Designing a minibinder against TusB

The target is the sulfurtransferase complex subunit TusB from Corallincola: MKPLIILSEPLPAATATSLPSDSTLLLRAEACLMLHQPDQYAWLTQHSGECLVLADDATARGVRSGSQDFHLITMDEMVDLTLTHQPVISW

The starting design is a minibinder of 91 residues: DVEVSLERKGNSYEITIKFKKLKDYYKALDLMNELADEFGQPIYANFKRIEGELIPYYSTIIEIPIKEGEENMEEKIKKIIEEFVKEVESN

Predicted complex (target, then binder):
């Protein structure tokens, strides 16, 4: 199974270089703020695996659905991800 | 309502959490993030749905590698677990 990387806080590009390249990323909580600063967090678009965003957390932080660069998911979908990915990693 | 155990297995601490409510699932993710912040390292877990007797429940096993030079690591983990249990039981 692919790893699932859960980010709960913004992650600097220098630290992101250590992420497994084939992992699925889930942005939740404060990590969703990275979507407001695409130049600073351009590494997100360079990640080869899927990049998913917890919709409720993004909406609470003013992230609108006008962008097509990320996939918004529900909390039920997040639970399914944790059950279908191994390991689940809090970075 | 929630069952939590802590065990040292070889070169790791292992936290086992069993819970029945989906909302407590999110708090397990918060626990993982708090552990990652406390020890400055990624925290790994495996989640499963257990087809139990009357009601299915969720189980997660969180593995924390023992960090060289970290004094009182077990005590810090226990304190974080106590706060997690309080939060789960207060909701």
């Amino acid at each position: 199974m692919k790893p699932l990387i859960i980010l709960s806080e913004p992650l600097p590009a220098a630290t992101a270089t250590s992420l497994p390249s084939d992992s699925t990323l889930l942005l939740r909580a404060e990590a969703c703020l990275m979507l407001h600063q695409p130049d600073q967090y351009a590494w997100l678009t360079q990640h080869s695996g899927e990049c998913l965003v917890l919709a409720d957390d993004a909406t609470a932080r003013g992230v609108r659905s006008g962008s097509q660069d990320f996939h918004l998911i529900t909390m039920d979908e997040m639970v399914d991800l944790t059950l279908t990915h191994q390991p689940v990693i809090s970075w | 309502d929630v069952e939590v155990s802590l065990e040292r297995k070889g070169n790791s601490y292992e936290i086992t959490i069993k819970f029945k409510k989906l909302k407590d699932y999110y708090k397990a993710l918060d626990l993982m993030n708090e552990l990652a912040d406390e020890f400055g390292q990624p925290i790994y877990a495996n989640f499963k749905r257990i087809e139990g007797e009357l009601i299915p429940y969720y189980s997660t096993i969180i593995e924390i590698p023992i960090k060289e030079g970290e004094e009182n690591m077990e005590e810090k983990i226990k304190k974080i677990i106590e706060e997690f249990v309080k939060e789960v039981e207060s909701n």

The site on TusB combines a largely nonpolar helical face (M75, M78, V79, T82, L83), strand residues (I6, V88, I89, S90) and surrounding loops (S8, E9, R28, Q86, P87, W91). The binder lays its first helix across this surface and pairs its third strand with the target's backbone at V88 and S90.

Every structure and every effect on binding here comes from computation, not experiment. Each trial makes replacements in the best binder so far, called the baseline.

1. We begin in the first helix with L to H at position 29 and A to V at position 36. L29 rests on the target's I6 and M78, while A36 grazes its S90 and W91. Is this variant predicted to bind more strongly? No, far more weakly. H29 keeps the same partners and V36 meets the target's S90. A polar ring probably sits poorly between nonpolar side chains, though either replacement could be responsible.

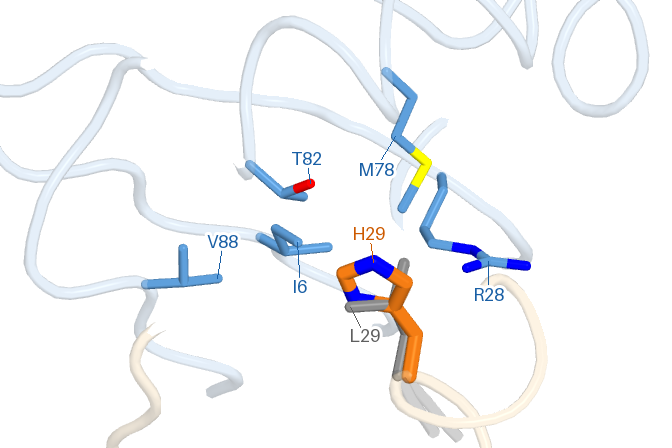
L to H at position 29, with the old side chain gray, the new one orange, and target residues I6, R28, M78, T82 and V88 blue. Throughout, dashed lines are the polar contacts of just the one model drawn; some don't hold up in repeat predictions, and the text doesn't count them.

2. Next come Y to W at position 26 and F to L at position 47. Y26 touches the target's M75 and M78, and F47, on the third strand, covers its T82 and V88. Should we expect an improvement on the baseline? No, the prediction is a large step backward. No reliable bound arrangement emerges, so contacts cannot explain the loss.

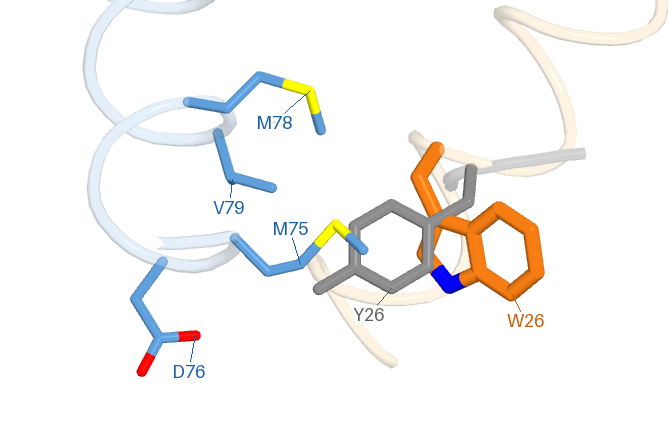
Y to W at position 26, beside target residues M75, D76, M78 and V79.

3. Take L to F at position 22 and N to G at position 33. L22 contacts the target's V79; N33 touches its S8 and makes a backbone hydrogen bond with its S90. Does modelled affinity rise or fall? It falls sharply. F22 still meets V79, and G33 keeps the hydrogen bond but leaves S8. Glycine may loosen the helix, although its effect is not isolated.

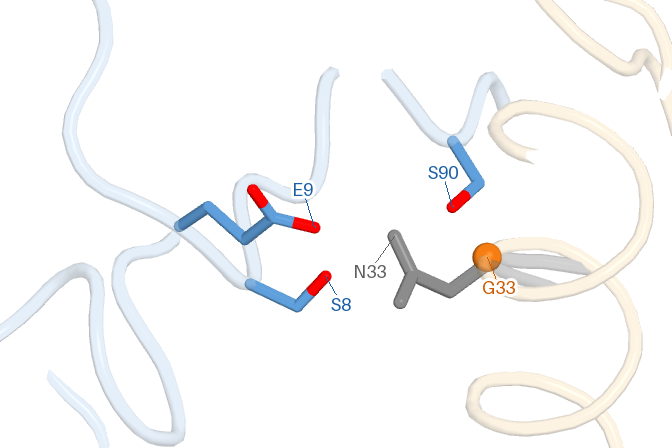
N to G at position 33, near target residues S8, E9 and S90.

4. Consider P to D at position 42, a loop proline that leans on the target's W91. Is a stronger binder predicted? No, a much weaker one, with no dependable placement on the target. Plausibly, a charged and more flexible residue is a poor substitute for a rigid ring against tryptophan.

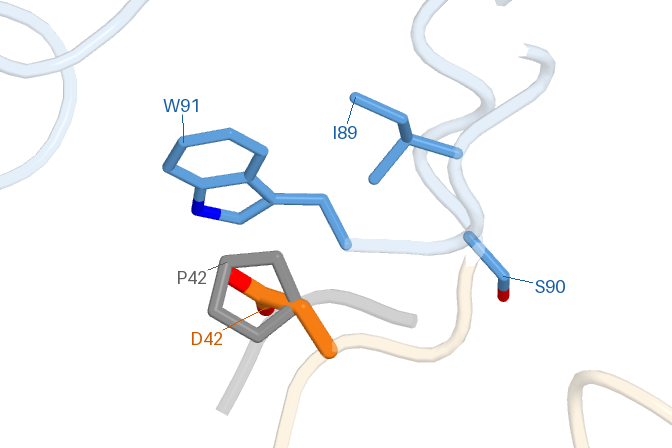
P to D at position 42, with target residues I89, S90 and W91.

5. The third strand receives Y to M at position 44 and N to M at position 46. Y44 lies over the target's P87 and I89, and N46 hydrogen-bonds to its Q86. Does the prediction improve on the baseline? No, they are roughly equal, and the baseline stays. The methionines touch the same residues without the hydrogen bond, suggesting that packing can suffice here.

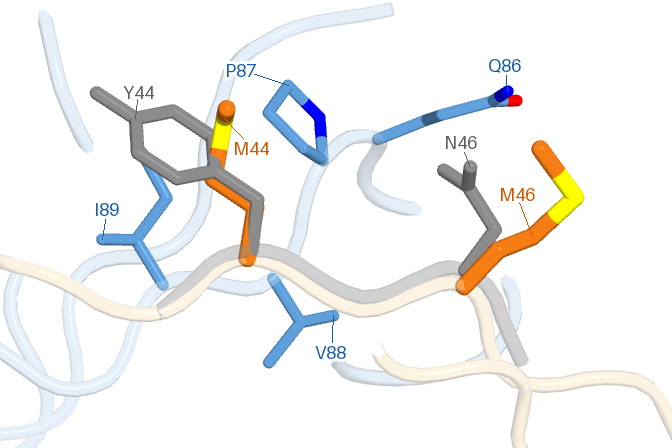
Y to M at position 44 and N to M at position 46, along target residues Q86 to I89.

6. Now L to F at position 22 is paired with D to A at position 37. L22 touches the target's V79, and D37 sits near its likewise negative E9. Is predicted affinity gained or lost? It is lost. F22 stays on V79 and A37 has no lasting contact, while the binder's N33 loses its bond to the target's S90. Removing repulsion ought to help, so suspicion falls on the bulkier F22, shared with trial 3 but never tested alone.

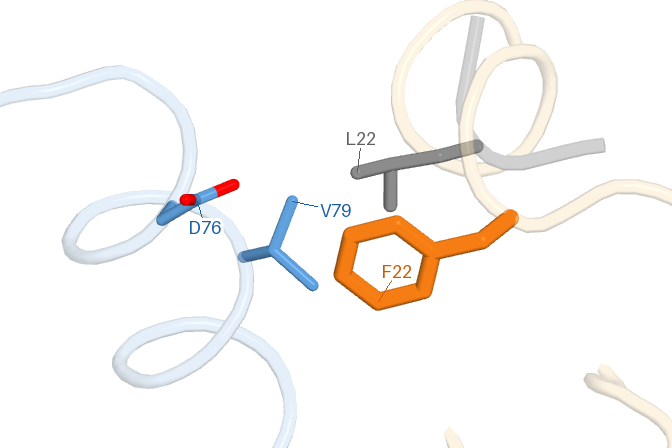
L to F at position 22, next to target residues D76 and V79.

7. Try Y to F at position 25 and M to L at position 32. Y25 touches the target's V79 and hydrogen-bonds to its T82; M32 spans its V88, I89 and S90. Is the modelled binding stronger? No, about the same, so neither is kept. F25 retains only V79 and L32 only S90. New contacts from the binder's Y26 to the target's R28 and D57 may compensate.

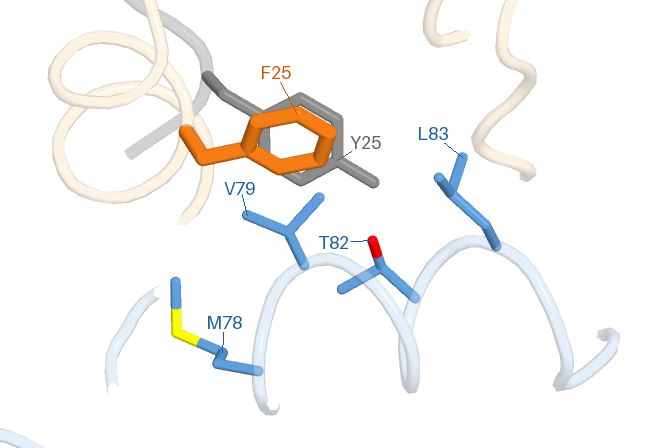
Y to F at position 25, among target residues M78, V79, T82 and L83.

8. Neighbouring tyrosines change together: Y to V at position 25 and Y to L at position 26. The first contacts the target's V79 and T82, the second its M75 and M78. Is this predicted to beat the baseline? Yes, and both replacements are carried forward. V25 keeps its partners without the hydrogen bond, L26 meets the target's M75 and V79, and the binder's L29 now reaches T82. Smaller aliphatic side chains may let the helices fit more snugly.

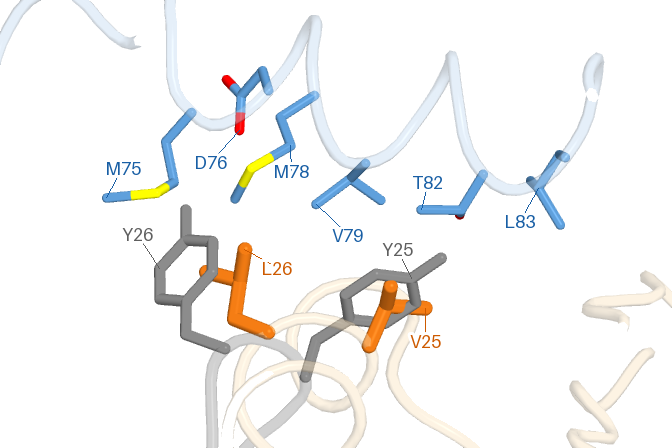
Y to V at position 25 and Y to L at position 26, facing target residues including M75, M78, V79 and T82.

9. Here V to Y at position 25 accompanies E to K at position 53. V25 sits on the target's V79 and T82, while E53, in a loop, has no persistent partner. Does computed affinity go up or down? Down. Y25 regains its hydrogen bond to T82, but the binder's L26 and L29 lose the target's V79 and T82, respectively. Since K53 stays unengaged, the ring disturbing its neighbours seems the likelier cause.

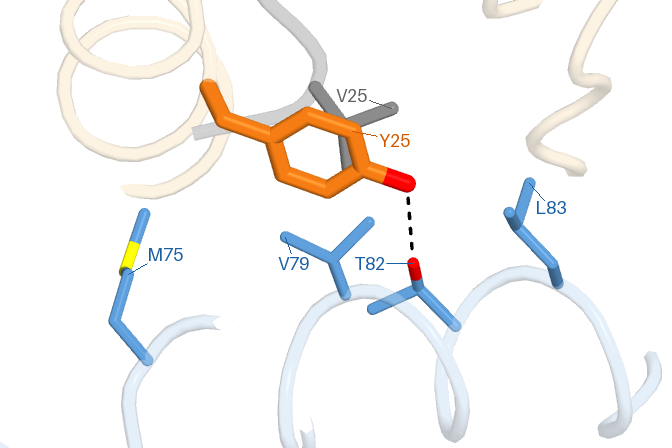
V to Y at position 25, with target residues M75, V79, T82 and L83.

10. Suppose we make P to I at position 42 and F to S at position 47. P42 rests against the target's W91, and F47 against its T82 and V88. Is stronger binding expected? No, far weaker, and the binder cannot be placed with confidence. Losing either the loop's rigidity or the strand's aromatic cover could account for this.

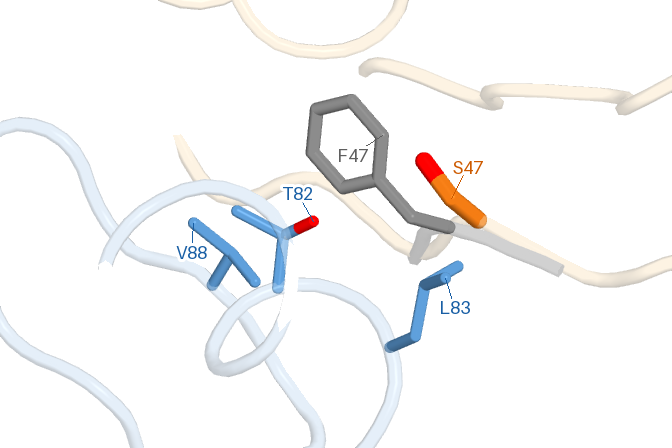
F to S at position 47, overlaid on the earlier design's pose near target residues T82, L83 and V88.

11. This trial makes only N to F at position 33, where the asparagine hydrogen-bonds to the target's S8. Would you expect an improvement? The prediction says yes, and F33 joins the baseline. The ring lies against the target's I6, R28 and S90, and the binder's Y58 picks up the target's L83. Broader packing apparently outweighs the loss of the hydrogen bond and of a salt bridge from the binder's D30 to R28.

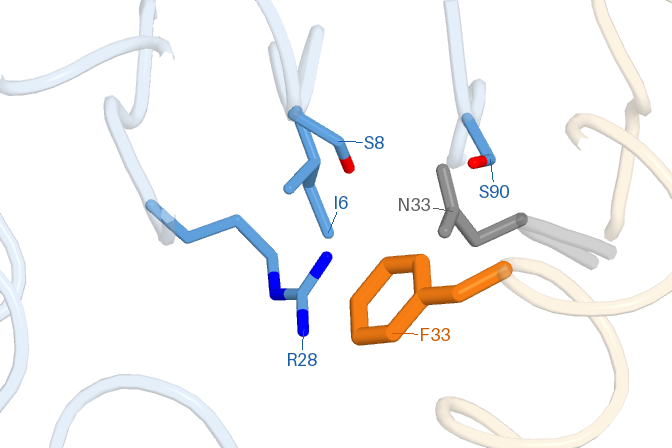
N to F at position 33, amid target residues I6, S8, R28 and S90.

12. Now take V to F at position 25 alone, replacing the valine on the target's V79 and T82. Does it gain or lose predicted affinity? It loses. F25 keeps both partners and adds the target's L83, yet the binder's L26 again comes off V79. As in trial 9, a ring here seems to interfere with the neighbouring leucine.

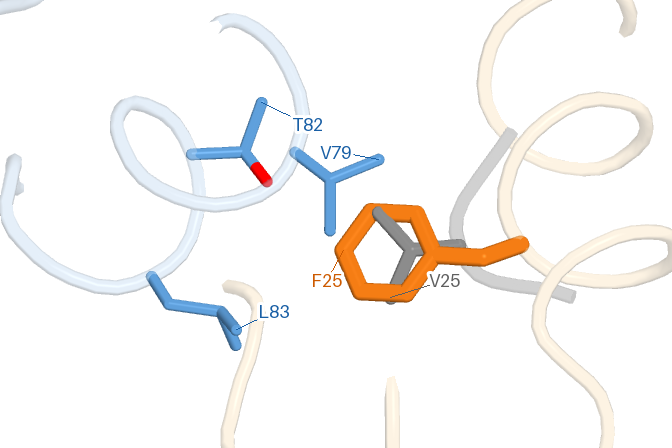
V to F at position 25, beside target residues V79, T82 and L83.

13. Consider F to E at position 33 with P to Q at position 42. F33 covers the target's I6, R28 and S90, and P42 touches its W91. Is this a stronger binder in the model? No, a weaker one. E33 hydrogen-bonds to the target's S8, Q42 still reaches W91, and the binder's D30 recovers its salt bridge. Those polar contacts probably cannot replace the ring's packing, though Q42 may share the blame.

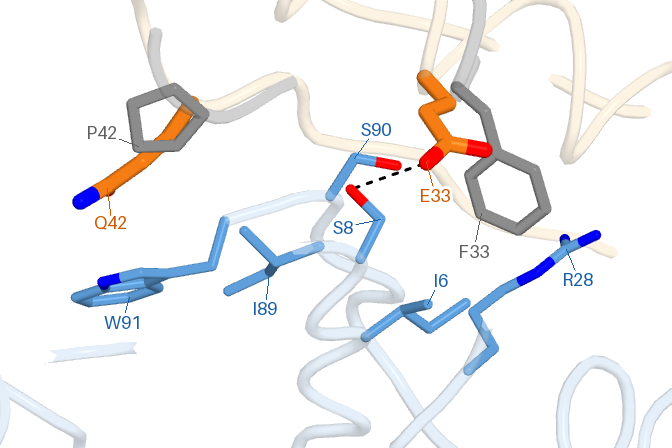
F to E at position 33 and P to Q at position 42, with target residues including I6, S8, R28 and W91.

14. Next are A to V at position 45 and Y to H at position 58. A45 pairs its backbone with the target's V88, and Y58, on the fourth strand, touches the target's L83. Is an advance on the baseline predicted? No, a large setback. V45 keeps the pairing, but H58 lets go of L83, and the binder's P42 parts from the target's W91. Crowding by the branched valine, loss of the tyrosine's packing, or both may be responsible.

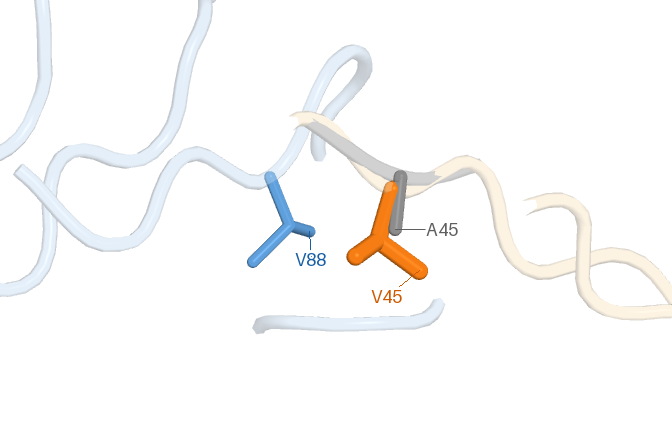
A to V at position 45, opposite target residue V88.

15. Back in the helix come M to L at position 32 and A to Q at position 36. M32 lies along the target's V88, I89 and S90, while A36 only brushes S90. Does expected affinity rise or fall? It rises, and both enter the baseline. L32 touches just S90, whereas Q36 extends over S90 and the target's W91. Glutamine's longer reach is an appealing explanation, but no trial separates it from L32.

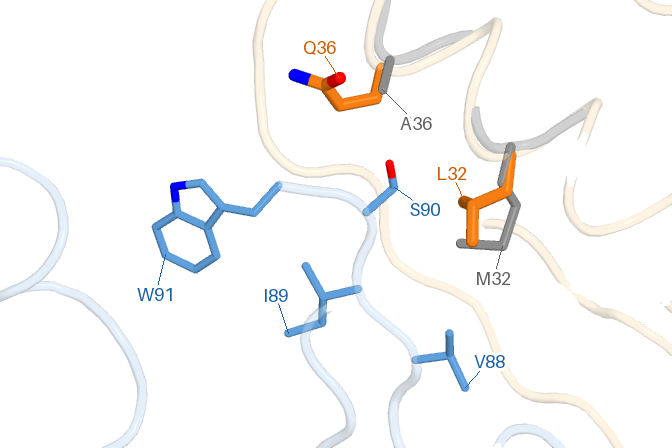
M to L at position 32 and A to Q at position 36, along target residues V88 to W91.

16. What of K to S at position 23, in the helix, and G to K at position 40, in a loop? Neither original residue holds a contact with the target. Is tighter binding predicted? No, it is about level, and the baseline stands. K40 forms a salt bridge with the target's E9, while the binder's L26 loses the target's M75. The bridge may earn little because water competes for both charges.

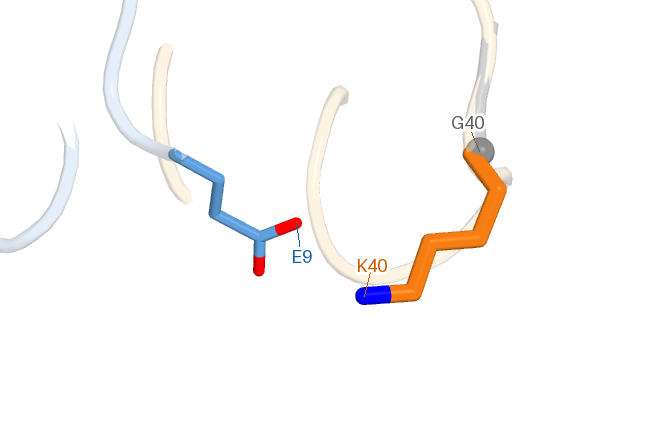
G to K at position 40, near target residue E9.

17. We turn to V to F at position 25 with L to Y at position 26. V25 now touches the target's V79, and L26 its M75 and V79. Is the computed result an improvement? No, roughly a tie, so neither is kept. F25 adds the target's T82 and L83, and Y26 hydrogen-bonds to its D76, but the binder's L29 loses the target's M78 and T82. Gains and losses may cancel, and the cost of a ring at 25 seems to depend on its surroundings.

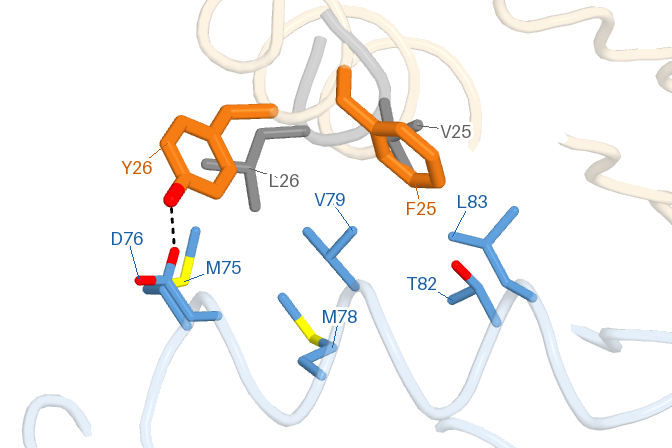
V to F at position 25 and L to Y at position 26, facing target residues including M75, D76, V79, T82 and L83.

18. Take Q to H at position 41 and I to H at position 43. Q41, in the loop, skims the target's S90, and I43, on the third strand, pairs backbones with that serine. Is modelled affinity gained or lost? A great deal is lost. Both histidines preserve those interactions, so the contacts do not explain the drop.

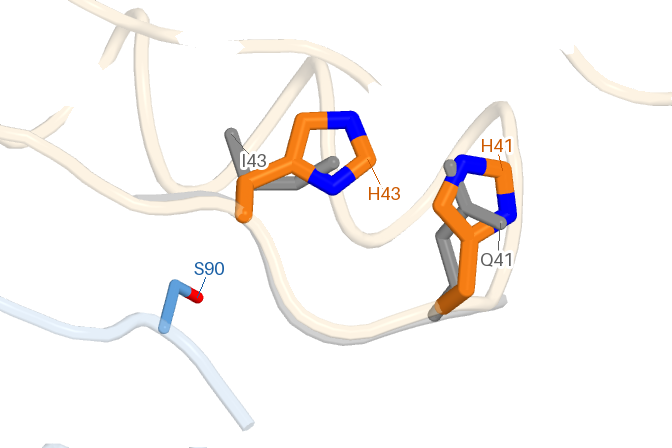
Q to H at position 41 and I to H at position 43, beside target residue S90.

19. On the fourth strand comes E to K at position 63, where the glutamate has no regular contact with the target. Is the variant predicted to be stronger? No, about the same, and it is not adopted. K63 also stays clear of the target, presumably too distant for the charge reversal to matter.

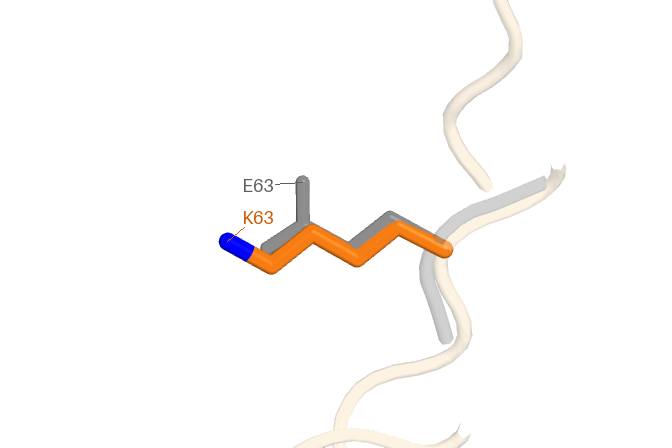
E to K at position 63, with no target residue near enough to draw.

The best design overall is the one from trial 15: DVEVSLERKGNSYEITIKFKKLKDVLKALDLLFELQDEFGQPIYANFKRIEGELIPYYSTIIEIPIKEGEENMEEKIKKIIEEFVKEVESN

It differs from the start by V25, L26, L32, F33 and Q36, and is predicted to bind far better, with a confidently modelled interface.

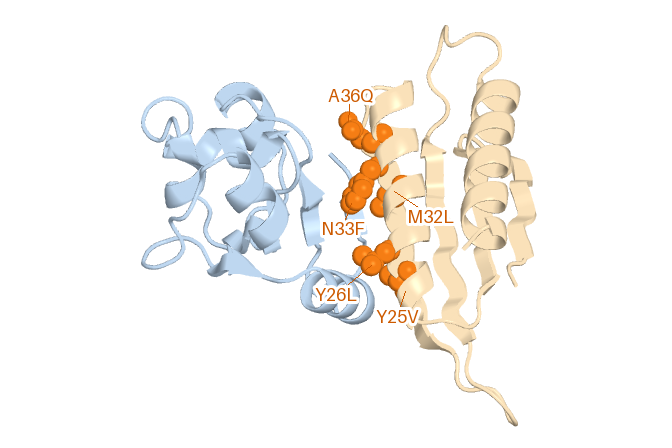
The whole final complex, with the target pale blue, the binder pale orange, and side chains that differ from the start as orange spheres.

So what does TusB want from a binder? Against the target's M75, M78, V79 and T82, the predictions favor moderately sized aliphatic side chains: leucines at binder positions 22, 26 and 29, with valine at 25. Farther along the helix they favor an aromatic ring at 33, over the target's I6 and R28, the only gain traced to a single replacement. Leucine at 32 and glutamine at 36 are favored as a pair, near the target's S90 and W91.

The predictions also favor preserving the strand pairing through the binder's I43 and A45, along with P42 on the target's W91, F47 on its T82 and V88, and Y58 on its L83. Binder positions 44 and 46 tolerate methionine, and an added hydrogen bond or salt bridge is no guarantee of a gain. The clearest things to avoid are aspartate at 42 and a ring at 25 beside L26. Paired replacements counsel caution, with less certainty, about phenylalanine at 22, histidine at 29, 41, 43 or 58, glycine or glutamate at 33, valine at 45 and smaller side chains at 47.